Designing a minibinder against a RelE/ParE family toxin

Our target is a RelE/ParE family toxin from a type II toxin-antitoxin system of Methylocystis sp. MJC1. The site is mostly helical, with hydrophobic tryptophans and leucines set among charged side chains.

The target sequence: MSDHKLRLFWSPESEADLLDIWGEGARRFSTEIADTHLRDIHAAANRLIEHPFLSRQRDELRPGVRSIVVYPTVLFCRVAVDAVEVVRVLDGRRDLPTVFSTES

Our starting binder, 80 residues long: MSRKERIDLYVKIMKDFFAEFYKRNGYGTVSFDLLLIIYPAGNDTKPVKKYIKSNESLDKEEKRMLRELVRKIEKVRRAA

Here is the predicted structure of the unmutated complex.
Amino acid sequence: MSDHKLRLFWSPESEADLLDIWGEGARRFSTEIADTHLRDIHAAANRLIEHPFLSRQRDELRPGVRSIVVYPTVLFCRVAVDAVEVVRVLDGRRDLPTVFSTES
Amino acid sequence: MSRKERIDLYVKIMKDFFAEFYKRNGYGTVSFDLLLIIYPAGNDTKPVKKYIKSNESLDKEEKRMLRELVRKIEKVRRAA
């Protein structure tokens, strides 16, 4: 058991994002493909517990935000002392600067 | 009901469930493991039912909310 293992938290916004991603995938392709994509997102998030800096800095979007790609989506997170917080999961083809600038 | 309409209704049911769950329990109380169990429930609700029965940390109201979720999902599935 490692004392440096981070905890993983999902923001309410990121969980709503996951529902939207699932719905779009299920409508366009199949529920099985949509389920598999969510599992891939979960696997990527769990790798960040062990290796948080596999993610890339995205300070141009918001200070302290990092990302990891789970094609066609991008998982956005913040890395704290004892946790990784997933803040958003978005389609990478969206206008990300606009999405991050229009909070609330 | 068309396939796309059923998926849209399923997503709405799920969003309403999680919105109510967060309102009652606060941020971060729904684990991604629960999400992974619930998403395939459109095909098979047994894993959600097993989760309700086996998870001793769920309180009475949480179990009620999950049972209602299962009932709504099964109703949508049968309407096909």
């Amino acid at each position: 058991m490692s004392d440096h293992k981070l905890r993983l938290f999902w923001s309410p916004e990121s969980e709503a994002d996951l529902l939207d991603i699932w719905g779009e995938g299920a409508r366009r392709f199949s529920t099985e493909i949509a389920d598999t994509h969510l599992r891939d997102i979960h696997a990527a998030a769990n790798r960040l517990i062990e290796h948080p800096f596999l993610s890339r800095q995205r300070d141009e979007l918001r200070p302290g935000v990092r990302s990891i790609v789970v094609y066609p989506t991008v998982l956005f997170c913040r890395v704290a002392v004892d946790a990784v917080e997933v803040v958003r999961v978005l389609d990478g083809r969206r206008d990300l600067p606009t999405v991050f600038s229009t909070e609330s | 009901m068309s396939r796309k309409e059923r998926i849209d209704l399923y997503v709405k049911i799920m969003k309403d469930f999680f919105a109510e769950f967060y309102k009652r329990n606060g941020y971060g109380t729904v684990s991604f493991d629960l999400l992974l169990i619930i998403y395939p429930a459109g095909n098979d609700t047994k894993p959600v039912k097993k989760y309700i029965k086996s998870n001793e940390s769920l309180d009475k109201e949480e179990k009620r909310m999950l049972r209602e979720l299962v009932r709504k999902i099964e109703k949508v599935r049968r309407a096909a």

Every structure and outcome here is computed rather than measured, so treat the effects on binding as plausible guesses.

We begin with two binder helices against the toxin. On the first, Ile7, Tyr10 and Val11 gather around the target's Trp22, while Asp8 and Lys15 form salt bridges to its Arg27 and Asp20. On the second, Phe32, Leu36 and Tyr39 cover a surface that includes the target's Trp10, Leu38 and His42. Each candidate is made from, and compared with, the best design so far, which we call the current lead.

1. We try I7V, and predicted binding is essentially unchanged. Ile7, on the binder's first helix, rests against the target's Trp22, Ala26 and Arg27. Valine, one carbon smaller, keeps the last two and trades Trp22 for Gly23. Both side chains branch at the beta carbon, which may let them fill this spot similarly. We keep the starting design.

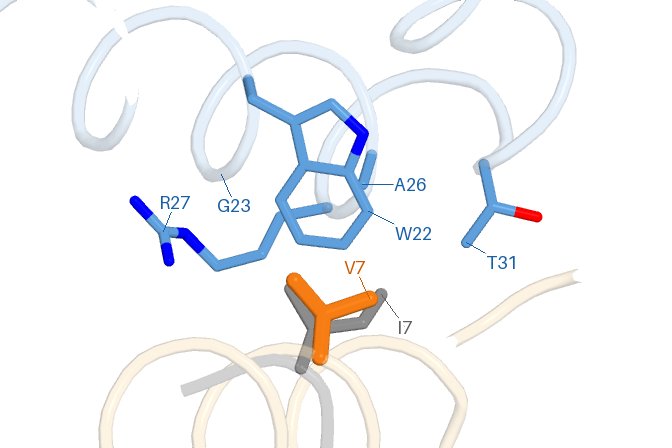
I7V beside the target's Trp22, Ala26 and Arg27, with the old side chain gray, the new one orange and target residues blue. The close-ups each come from a single predicted structure, whose polar contacts are dashed; the text follows the consensus of the predictions, so the two can differ.

2. Next come I7L and F32W, and predicted affinity falls. Leucine loses the contact with the target's Trp22. On the second helix, tryptophan keeps phenylalanine's partners, reaches the target's Leu18 and hydrogen bonds to its His42, but the binder's Leu36 leaves the target's Leu38. The larger ring may disturb nearby packing, though either edit could be responsible. Neither is kept.

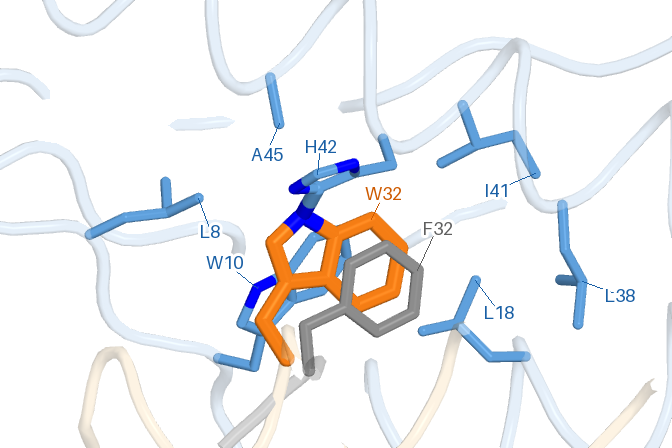
F32W among the target's Trp10, Leu18, Leu38 and His42.

3. With K15R and Y27A, predicted binding stays about level. Arginine does lysine's job, lying against the target's Leu19 and pairing with its Asp20. In the binder's loop, alanine gives up tyrosine's packing with the target's Trp10 and Ser11 and its hydrogen bonds to Ser11 and Glu85, retaining only Pro12. Those lost contacts seem dispensable. The current lead stands.

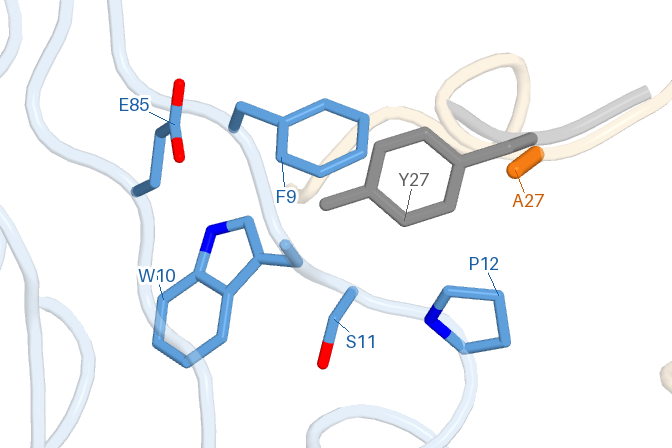
Y27A near the target's Trp10, Ser11, Pro12 and Glu85.

4. This candidate combines D8E, Y10L and L36E, and the modelled interface deteriorates. Glu8 keeps the negative charge but loses the salt bridge to the target's Arg27, and Leu10 hardly reaches the target's Trp22. Glu36 puts a charge where leucine nestled against the target's Leu38, Arg39 and His42, and that packing largely disappears. All three positions loosen together, so we cannot divide the blame, and we discard the set.

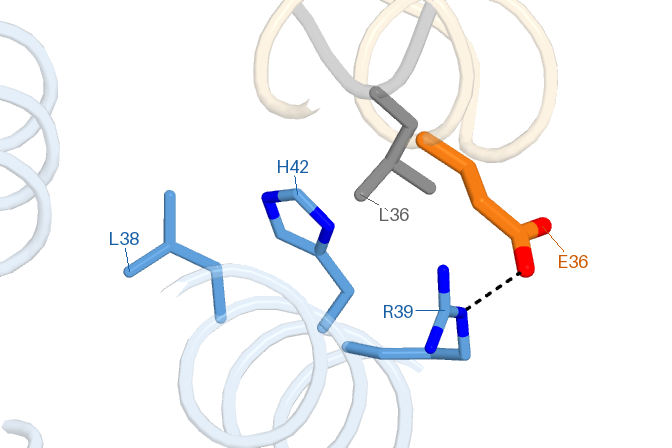
L36E facing the target's Leu38, Arg39 and His42.

5. The single edit I7F brings a large predicted loss. No reliable bound arrangement emerges, so we have no new contacts to read. Isoleucine sits close against the target helix carrying Trp22 and Ala26, and a rigid aromatic ring probably needs more room than that allows. Isoleucine stays.

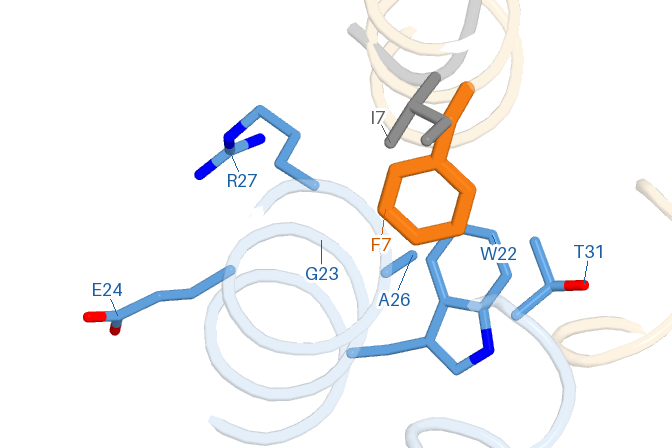
I7F laid onto the earlier design's pose, near the target's Trp22, Gly23 and Ala26.

6. Now we pair F32V with Y39F on the second helix, and predicted affinity rises. Valine keeps the target's Trp10 and His42 and adds its Leu18. Phe39, without tyrosine's hydroxyl, stays on the target's Leu19 and Trp22 but leaves its Leu38. Nearby, the binder's Leu35 gains the target's Leu18 and Leu19, and the binder's Ser31 hydrogen bonds to the target's Glu15. Less bulk may let this helix settle better, though we cannot credit either edit alone. This becomes the current lead.

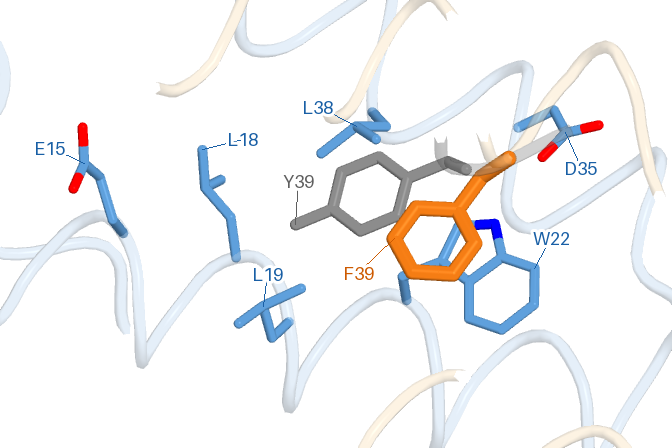
Y39F among the target's Leu18, Leu19, Trp22 and Leu38.

7. Y22R, on the first helix, leaves predicted binding much the same. Arginine touches the target's Pro12, as tyrosine does, and replaces a hydrogen bond to its Glu15 with a salt bridge. However, the contacts just gained by the binder's Ser31 and Leu35 disappear, while new hydrogen bonds form elsewhere. These changes may cancel, and we keep tyrosine.

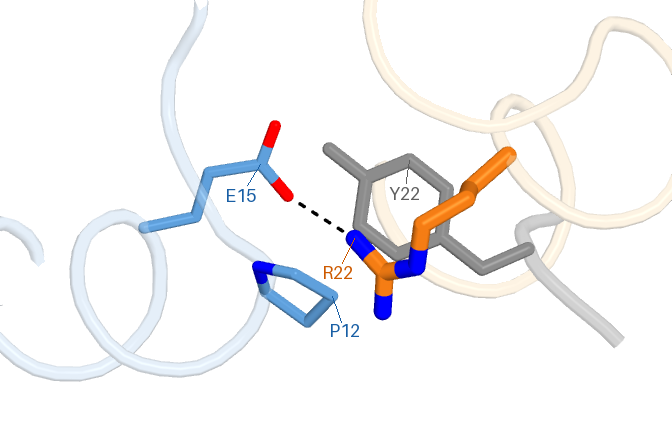
Y22R beside the target's Pro12 and Glu15.

8. We try K4H with V32D, and predicted affinity holds steady. On the first helix, histidine packs against the target's Arg27 and hydrogen bonds to its backbone, where lysine only grazes that residue. Aspartate exchanges much of valine's packing for hydrogen bonds to the target's Trp10, His42 and Asn46. This patch apparently can accommodate a small polar side chain too. Neither edit goes forward.

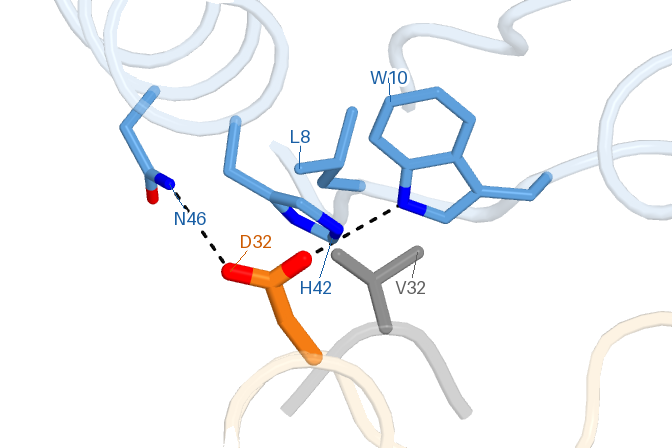
V32D with the target's Trp10, His42 and Asn46, the old binder laid onto the new pose.

9. K15V, L35S and P40H arrive together, and predicted affinity falls sharply. The binder can no longer be placed with confidence, so we reason from the old contacts. Valine cannot make lysine's salt bridge, serine removes hydrophobic cover from the target's Leu18 and Leu19, and histidine puts a larger ring by its Asp35. Any of these could contribute, and we drop all three.

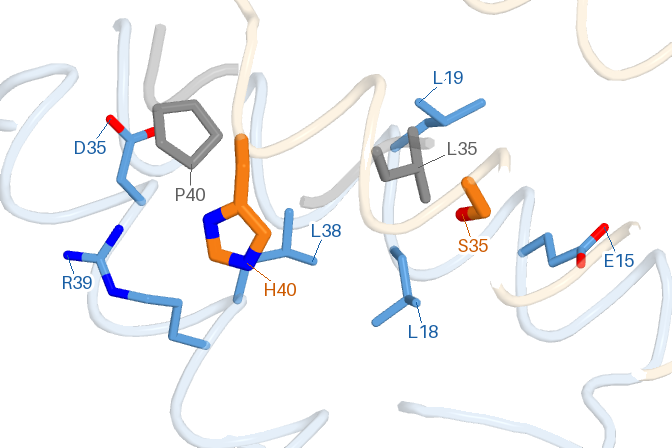
L35S and P40H laid onto the earlier design's pose, near the target's Leu18, Leu19 and Asp35.

10. With I7L and F18L, both on the first helix, predicted binding is reduced. The binder's new Leu18 still touches the target's Leu19, but Leu7 loses the target's Trp22 and Thr31, and the binder's Ser31 and Leu35 also lose contacts. Both candidates carrying I7L fare worse, which hints that leucine's branching fits poorly here, although neither isolates it. The current lead stands.

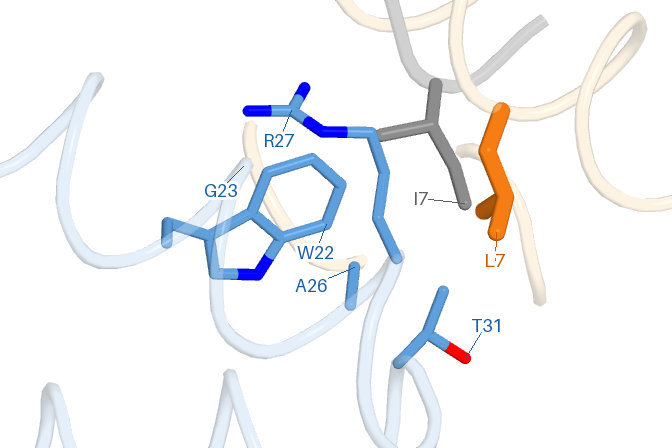
I7L beside the target's Trp22, Ala26, Arg27 and Thr31.

11. D33E, P40E and G42A, all on the second helix, give a predicted gain. Glu40 stays against the target's Asp35, like the proline before it, and adds a salt bridge to its Arg39. Ala42 sets a methyl group on the target's Trp22, where glycine makes no lasting contact. Glu33 has no consistent partner. Replacing proline and glycine may also steady the helix, but we cannot separate these effects. All three edits enter the current lead.

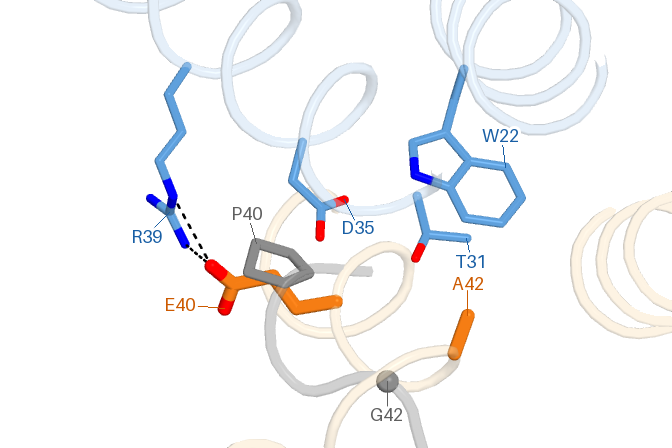
P40E and G42A with the target's Trp22, Thr31, Asp35 and Arg39.

12. After K4M, predicted binding is about the same. Methionine lies against the target's Arg27, which lysine merely brushes. Extra packing near the start of the first helix seems to add little, and we keep lysine.

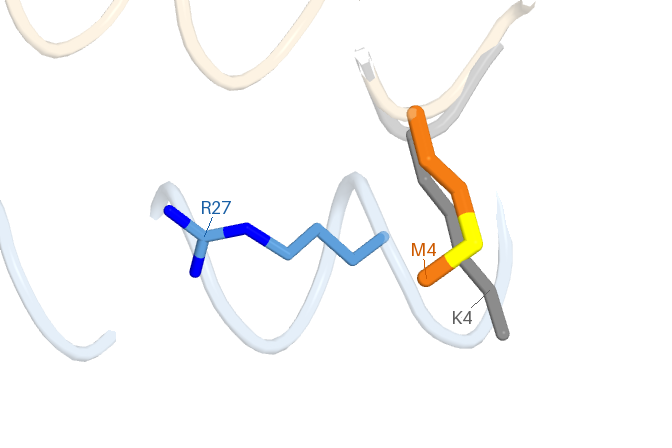
K4M next to the target's Arg27.

13. We introduce Y22K and A42K, and the modelled interface deteriorates severely. Both lysines find salt bridges, Lys22 with the target's Glu15 and Lys42 with its Asp35. Meanwhile, the binder's Met14, Leu35 and Asn43 lose their respective contacts with the target's Trp22, Glu15 and Thr31. A long, charged side chain may crowd the tryptophan, but the contacts do not fully explain so large a drop. Both edits are discarded.

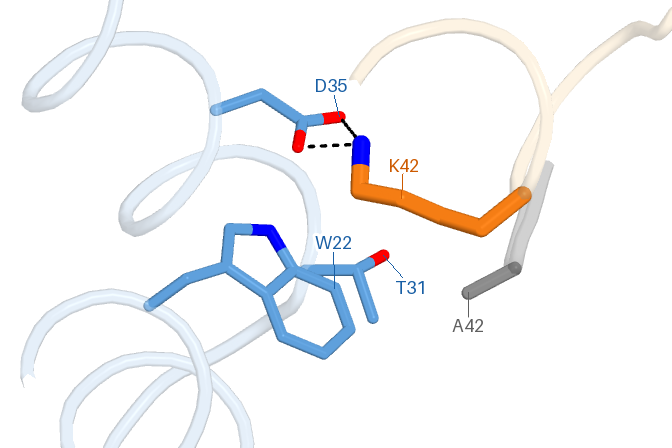
A42K among the target's Trp22, Thr31 and Asp35.

14. F18A with A42L produces a predicted loss. Ala18 gives up phenylalanine's packing against the target's Leu19. Leu42 still meets the target's Trp22, but the binder's Met14 and Asn43 lose the same contacts as with lysine here. That repetition suggests limited room at position 42, although removing the ring at position 18 may matter too. We keep neither edit.

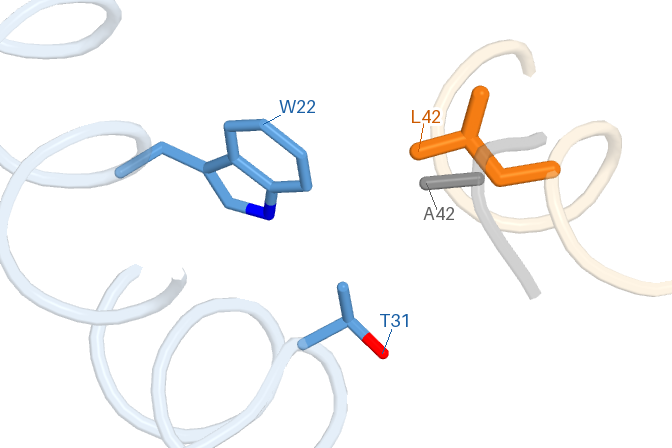
A42L beside the target's Trp22 and Thr31.

15. With F18R alone, predicted binding is improved. Phenylalanine leans on the target's Leu19, whereas arginine runs along its Glu15, forms a salt bridge with it and hydrogen bonds to the backbone of its Pro12. The binder's Lys15 also regains its salt bridge to the target's Asp20. Some hydrophobic packing is lost, but a long, positive side chain appears to suit this acidic spot well enough to outweigh that. This becomes the current lead.

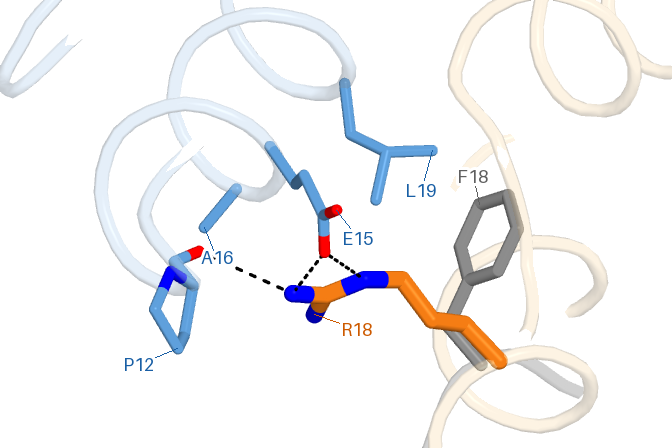
F18R near the target's Pro12, Glu15, Ala16 and Leu19.

16. We return to I7V in this new setting, and predicted affinity shows no clear change. Both side chains touch the target's Gly23, Ala26 and Arg27, which again suggests that either beta-branched residue fits. Isoleucine stays.

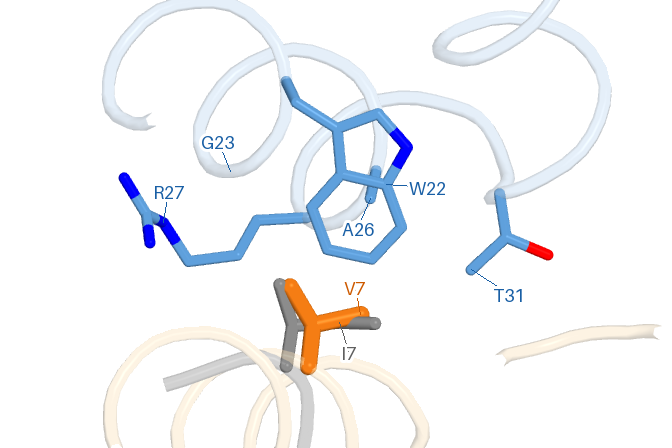
I7V with the target's Gly23, Ala26 and Arg27.

The best design overall is candidate 15, carrying F18R, F32V, D33E, Y39F, P40E and G42A. Its predicted binding is greatly improved over the start, and its interface is modelled with confidence.

The final sequence: MSRKERIDLYVKIMKDFRAEFYKRNGYGTVSVELLLIIFEAANDTKPVKKYIKSNESLDKEEKRMLRELVRKIEKVRRAA

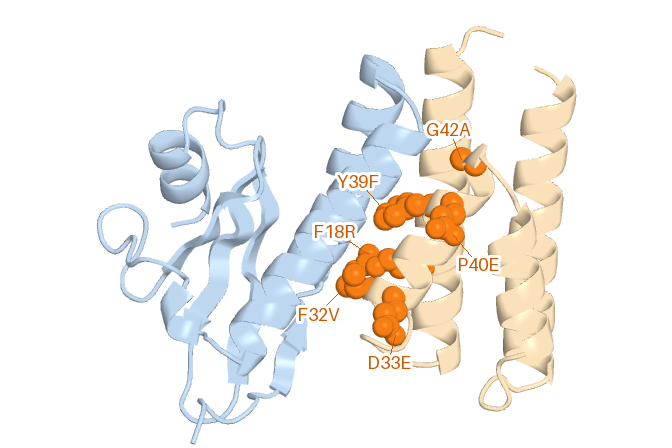
The whole final complex, with the target pale blue, the binder pale orange and side chains that differ from the start as orange spheres.

So what does this target want from a binder? The predictions favor a hydrophobic center built from two helices. The binder's Tyr10, Val11, Met14, Phe39 and Ala42 surround the target's Trp22, while the binder's Val32, Leu35 and Leu36 extend the packing toward the target's Trp10, Glu15 and His42. Compact side chains are favored at several binder positions: isoleucine or valine at 7, alanine at 42, and valine at 32, where aspartate also seems tolerated.

Around that center, the predictions favor complementary charges. The clearest case, because it rests on a single edit, is the binder's Arg18 with the target's Glu15. The binder's Asp8, Lys15 and Glu40 likewise pair with the target's Arg27, Asp20 and Arg39.

They argue strongly against phenylalanine at binder position 7. With less certainty, since the edits come in groups, they also discourage leucine there, long side chains at 42, and polar replacements for Leu35 and Leu36. An added salt bridge does not guarantee a predicted gain, so choose side chains that fit the space as well as the charge.